# Tuning an antibody against a Leptospira TRL-like protein

The target was a TRL-like family protein from Leptospira, or possibly one domain of it.

Target sequence: METGLTATKEGFSCSISYLGLVAYGDASIEMAQRQGNIKEITSIELETYNFFGIYAKLCTVTRGN

Starting antibody Fv: VH: QVQLVQSGAEVKKPGASVKVSCKAFGYTFTDYIIHWVRQAPGQGLEWVGWILTGIPFTNYAQKFQGRVTMTRDTSISTAYMELSRLRSDDTAVYYCARENVSLMAFDIWGQGTMVTVSS VL: DIQMTQSPSSVSASVGDRVTIACRASESSTRFINWYQQRPGKAPQLLIYAASYLHSGVPSRFSGSGSGTDFTLTINSLQPEDFATYYCQQEKGPPATFGGGTKLEIK

The site lay mostly on β-strands, offering aromatic residues (F12, Y18, Y24) and charged ones (E10, E47, K57). Antibody residues carry H: or L: for the heavy or light chain, target residues have no prefix, and numbering is sequential along each chain.

All structures and binding changes were computed, not measured. Each design was built on the best so far, called the parent sequence, and only improvements were carried forward.

## 1. Position H:54

G to K at position H:54 changed a CDR-H2 residue whose backbone hydrogen-bonded to Y24. The mutation was predicted to make the antibody more potent than the parent sequence, and it was kept.

Lysine retained that bond, packed against V22 and Y24, and hydrogen-bonded to the A23 backbone, while H:T53 gained a bond to Y24. The long side chain probably covered surface that glycine could not reach.

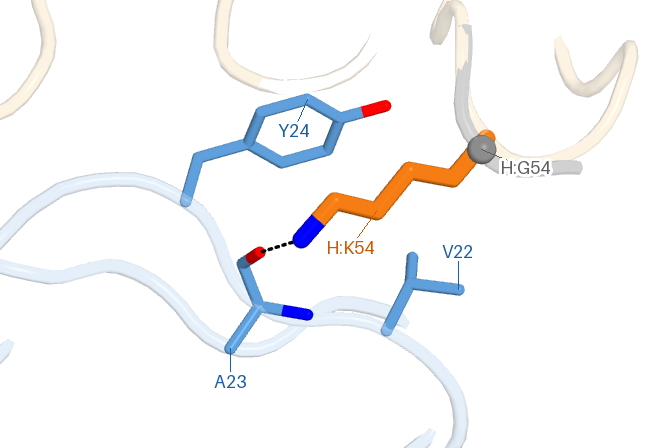
G to K at H:54, with the old residue gray, the new one orange, and target V22, A23 and Y24 blue. The close-ups each come from a single predicted structure, whose polar contacts are dashed; some don't hold up in repeat predictions, and the text doesn't count them.

## 2. Position H:30

T to V at position H:30 altered a CDR-H1 residue that grazed Y24. In the model, this variant looked neither better nor worse than the parent sequence. Valine was equally peripheral, suggesting that the hydroxyl had contributed little.

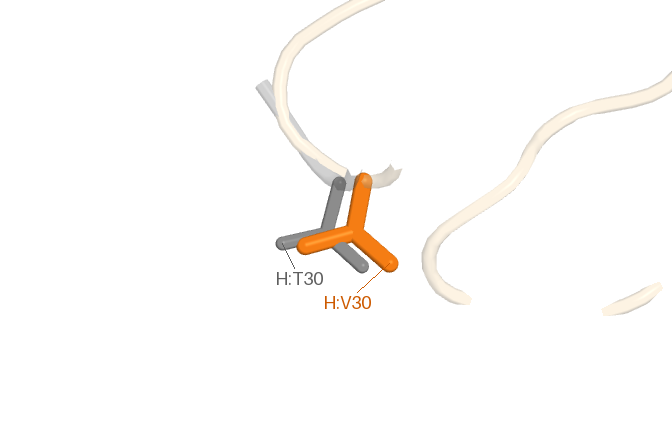
T to V at H:30, with no target residue near enough to draw.

## 3. Position L:53

Y to L at position L:53 replaced a CDR-L2 tyrosine that hydrogen-bonded to E10 and rested against E10, F12 and Q35. The variant was expected to bind more tightly than the parent sequence, and succeeded it.

Leucine only brushed E10 and F12, and L:Y49 lost its bond to Q35, but L:F32 gained packing with F12. The smaller residue may have let its neighbors settle, though the contacts did not clearly explain the gain.

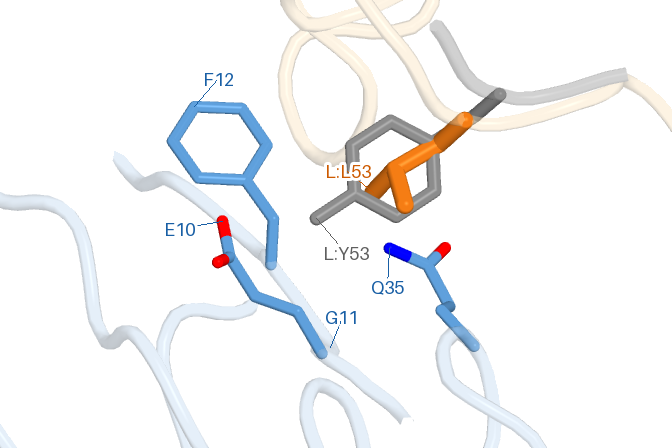
Y to L at L:53, beside target E10, F12 and Q35.

## 4. Position H:102

S to T at position H:102 modified a CDR-H3 residue that paired backbone to backbone with C14 and hydrogen-bonded to the D26 backbone. Predicted potency rose above that of the parent sequence, so threonine stayed.

It preserved those bonds and added packing against S13 and M31, while H:L103 reached Q35. Its extra methyl group likely filled space without sacrificing the hydroxyl.

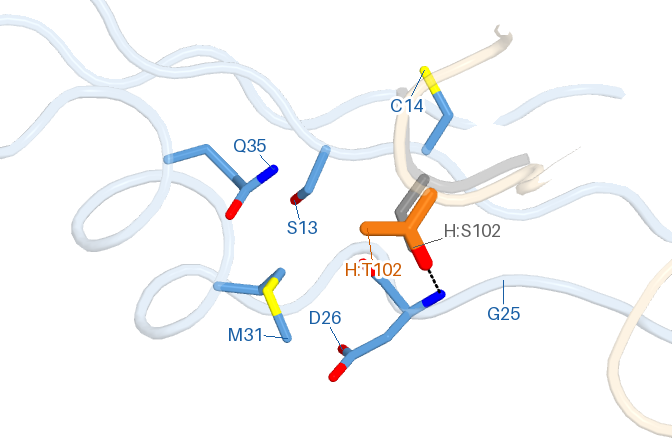
S to T at H:102, among target S13, C14, D26 and M31.

## 5. Position L:30

T to S at position L:30 trimmed a CDR-L1 residue in faint contact with target Y49. The modelled variant looked about as good a binder as the parent sequence. Serine hydrogen-bonded to that tyrosine, perhaps merely replacing a bond to water.

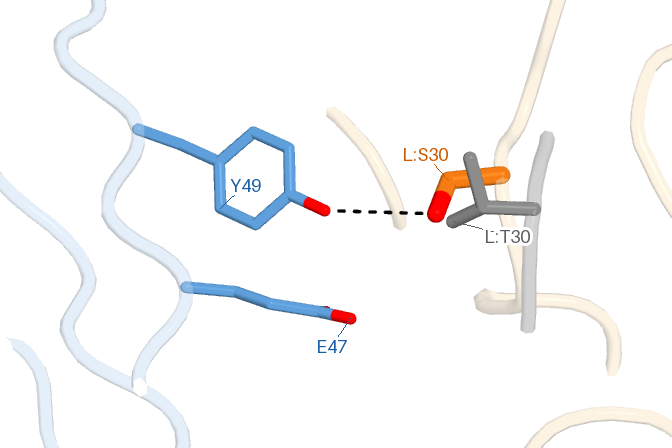
T to S at L:30, near target E47 and Y49.

## 6. Positions H:53, H:102, H:104 and L:53

This design combined T to D at H:53, T to S at H:102, M to I at H:104 and L to Y at L:53. Beforehand, H:T53 bonded to Y24, H:T102 packed against S13 and M31, H:M104 contacted F12, C14, I16 and K57, and L:L53 skimmed the surface. The variant was expected to bind far more weakly than the parent sequence.

Aspartate kept the Y24 bonds and tyrosine bonded to E10, but serine lost the packing, isoleucine missed F12, and L:R31 lost its E10 salt bridge. Reversing two earlier gains probably contributed, although no mutation was isolated.

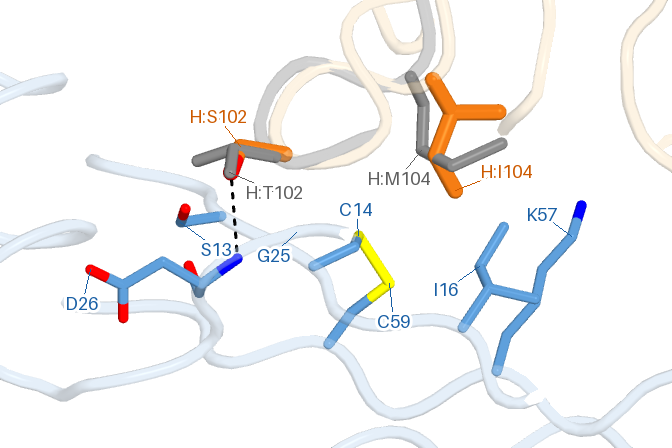
T to S at H:102 and M to I at H:104, with target C14, I16, D26 and K57.

## 7. Positions H:31, H:103, H:104 and L:53

D to M at H:31, L to D at H:103, M to Y at H:104 and L to H at L:53 came together. H:L103 had leaned on Q35 and H:M104 on F12, C14, I16 and K57, while the others made only glancing contact. The combination was predicted to leave the antibody far less potent than the parent sequence.

No reliable binding arrangement emerged, so new contacts could not be read. Crowding at H:104 or the charge at H:103 were possible causes.

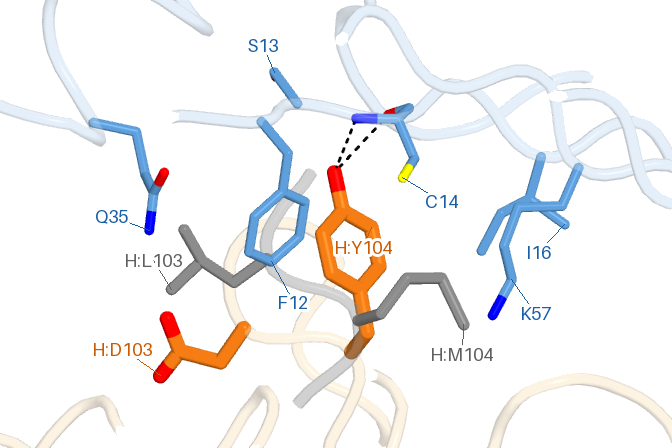
M to Y at H:104 and L to D at H:103, with target F12, C14, Q35 and K57.

## 8. Positions L:32, L:52, L:93 and L:94

The mutations were F to Y at L:32, S to K at L:52, G to T at L:93 and P to M at L:94. L:F32 had contacted target F12, Y49, K57 and C59, and L:P94 had met F51, I54 and Y55. The others touched little or nothing. In prediction, the variant looked like a better binder than the parent sequence, and all four were kept.

Tyrosine held F12 and C59 and hydrogen-bonded to E47, plausibly helping because a hydroxyl suits a carboxylate. L:M94 only grazed Y55, and L:K52 and L:T93 made no stable contact. This design alone could not assign credit.

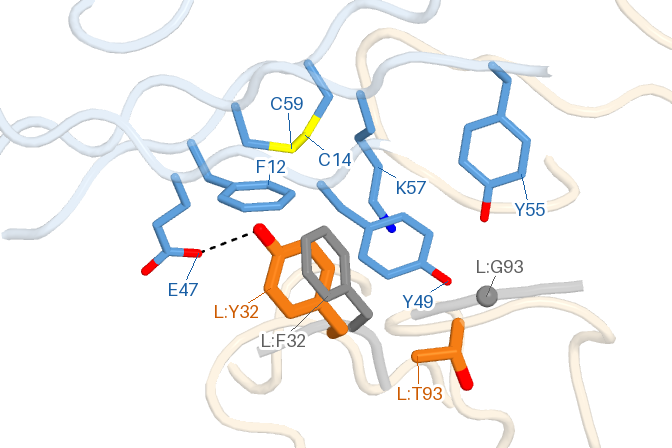
F to Y at L:32 and G to T at L:93, with target F12, E47, Y55 and C59.

## 9. Position H:31

D to R at position H:31 reversed a charge at the fringe of Y24. The variant was expected to bind about as tightly as the parent sequence. Arginine remained marginal, apparently finding no charged partner.

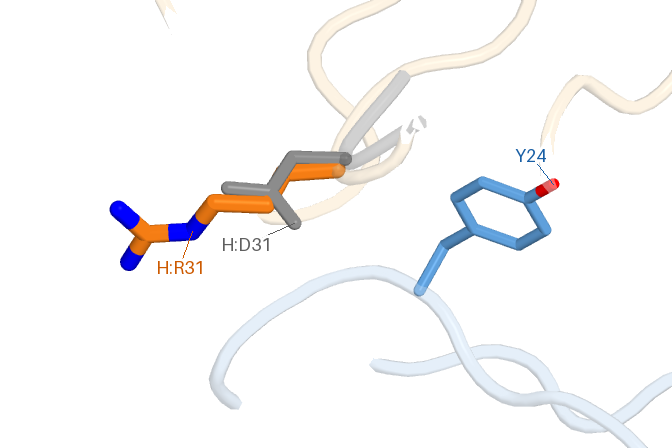
D to R at H:31, near target Y24.

## 10. Position H:52

L to M at position H:52 changed a CDR-H2 residue nestled against Y18 and Y24. The mutation lowered predicted potency relative to the parent sequence.

Methionine reached the same rings, but H:I33 lost Y18, H:M104 lost I16, and the L:E91 backbone lost its bond to K57. Branched leucine may have seated the wider interface better than a flexible chain.

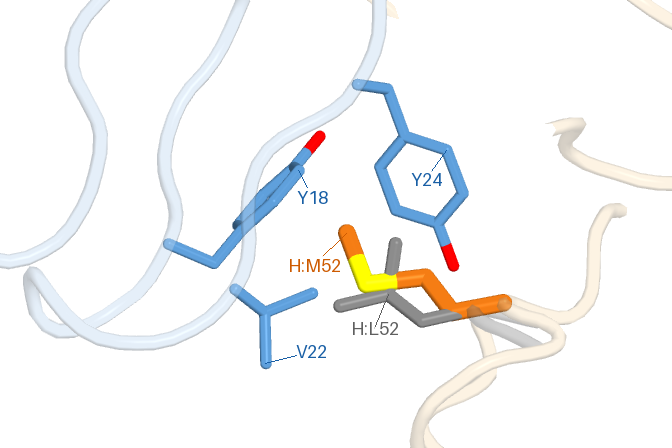
L to M at H:52, beside target Y18, V22 and Y24.

## 11. Position L:31

R to H at position L:31 replaced an arginine that formed salt bridges with E10 and E47 and lay against F12 and V61. The computed variant looked like neither a better nor a worse binder than the parent sequence. Histidine kept that packing and hydrogen-bonded to the same acids, suggesting that a full positive charge was dispensable.

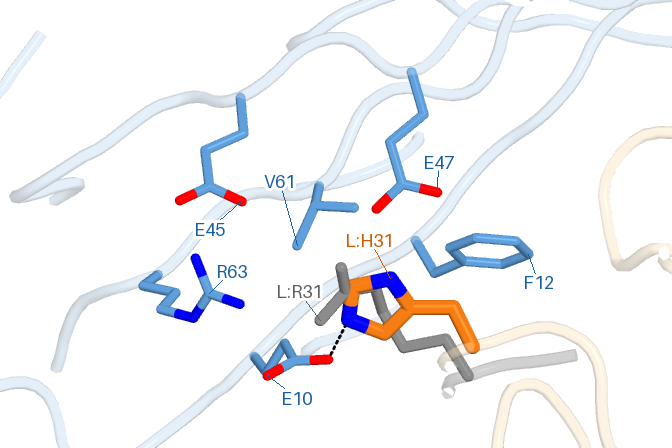
R to H at L:31, among target E10, F12, E47 and V61.

## 12. Position H:31

D to I at position H:31 put a hydrophobic residue where aspartate had skimmed Y24. Expected binding was about as tight as for the parent sequence. Isoleucine hardly reached Y24 either, so this position probably lay too far out to matter much.

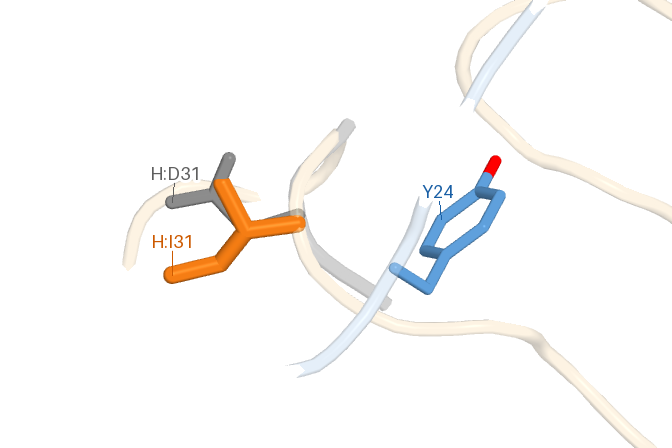
D to I at H:31, near target Y24.

## 13. Position L:32

Y to I at position L:32 exchanged the ring that contacted F12 and C59 and bonded to E47. The mutation was predicted to render the antibody less potent than the parent sequence.

Isoleucine touched target F12 and Y49, and L:L53 gained packing with G11 and F12. This apparently failed to offset losing E47 and C59.

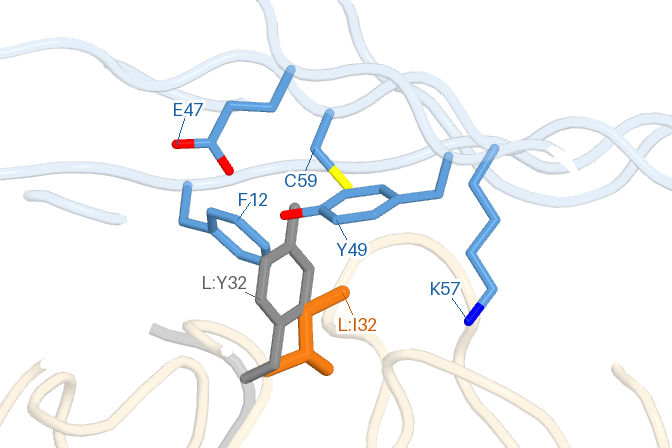
Y to I at L:32, with target F12, E47, Y49 and C59.

## 14. Positions H:33, H:102, H:104 and L:33

This design joined I to P at H:33, T to P at H:102, M to S at H:104 and I to L at L:33. H:I33 had contacted Y18 and Y24, H:T102 and H:M104 had gripped the region around C14, and L:I33 had no lasting contact. The modelled variant looked like a far worse binder than the parent sequence.

H:P33 lost Y18, and H:P102 kept C14 but lost S13, M31 and D26. H:S104 traded its packing for a hydrogen bond to K57. Reduced hydrophobic contact was a likely cause, though individual effects were inseparable.

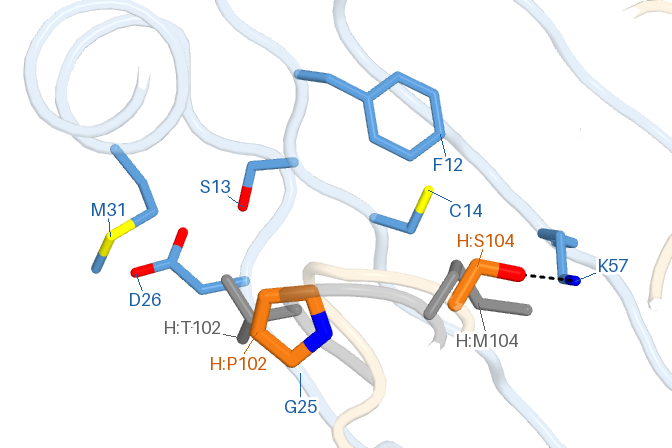
T to P at H:102 and M to S at H:104, with target C14, D26, M31 and K57.

## 15. Position L:32

Y to F at position L:32 removed the hydroxyl bonded to E47, restoring the starting residue. The variant was expected to bind more weakly than the parent sequence.

Phenylalanine packed against target F12, Y49, K57 and C59 but could not bond to E47. Together with isoleucine's result, this pointed to the hydroxyl as a contributor in design 8.

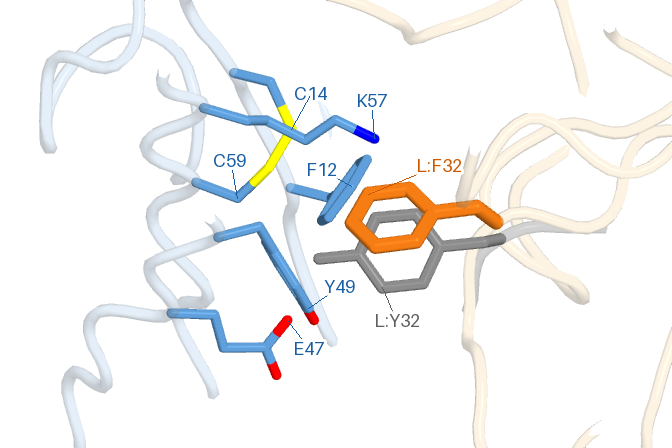
Y to F at L:32, with target F12, E47, K57 and C59.

## 16. Positions H:54, H:55, H:103 and L:49

The mutations were K to T at H:54, I to L at H:55, L to H at H:103 and Y to W at L:49. H:K54 had spanned V22 to Y24, H:I55 had touched V22, H:L103 had brushed F12 and Q35, and framework residue L:Y49 had bonded to Q35. Predicted potency fell far below that of the parent sequence.

Leucine retained V22, histidine bonded to Q35, and tryptophan lay against F12 and Q35. However, threonine lost the A23 bond and Y24 packing, and H:M104 lost F12. Those losses may have dominated, but no single mutation could be blamed.

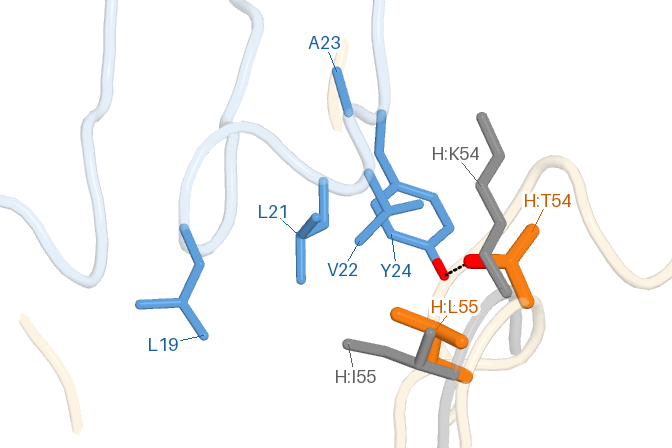
K to T at H:54 and I to L at H:55, beside target V22, A23 and Y24.

## What the predictions favored

Design 8 was the overall best, with far better predicted binding than the start and a confidently modelled interface.

Final sequence: VH: QVQLVQSGAEVKKPGASVKVSCKAFGYTFTDYIIHWVRQAPGQGLEWVGWILTKIPFTNYAQKFQGRVTMTRDTSISTAYMELSRLRSDDTAVYYCARENVTLMAFDIWGQGTMVTVSS VL: DIQMTQSPSSVSASVGDRVTIACRASESSTRYINWYQQRPGKAPQLLIYAAKLLHSGVPSRFSGSGSGTDFTLTINSLQPEDFATYYCQQEKTMPATFGGGTKLEIK

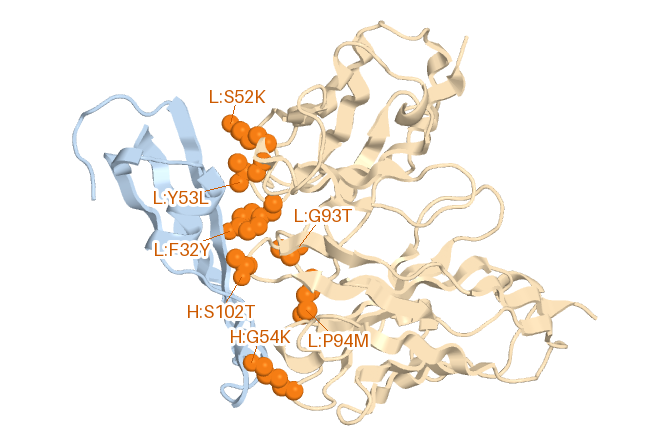
The final complex, with the target pale blue, the antibody pale orange and mutated side chains as orange spheres.

In the heavy chain, the predictions favored branched hydrophobic residues at H:33 and H:52 against Y18 and Y24, and lysine at H:54 along V22 to Y24. Around C14, they favored threonine at H:102 for combined packing and hydrogen bonding. Methionine at H:104 also appeared important, though it was only replaced in combinations.

In the light chain, they favored tyrosine at L:32 to reach E47, leucine over tyrosine at L:53, and a hydrogen-bond donor at L:31 facing E10 and E47.

Single mutations at H:30, H:31 and L:30 made little predicted difference. The predictions argued against methionine at H:52, losing the L:32 hydroxyl, and combinations that disturbed H:102 to H:104.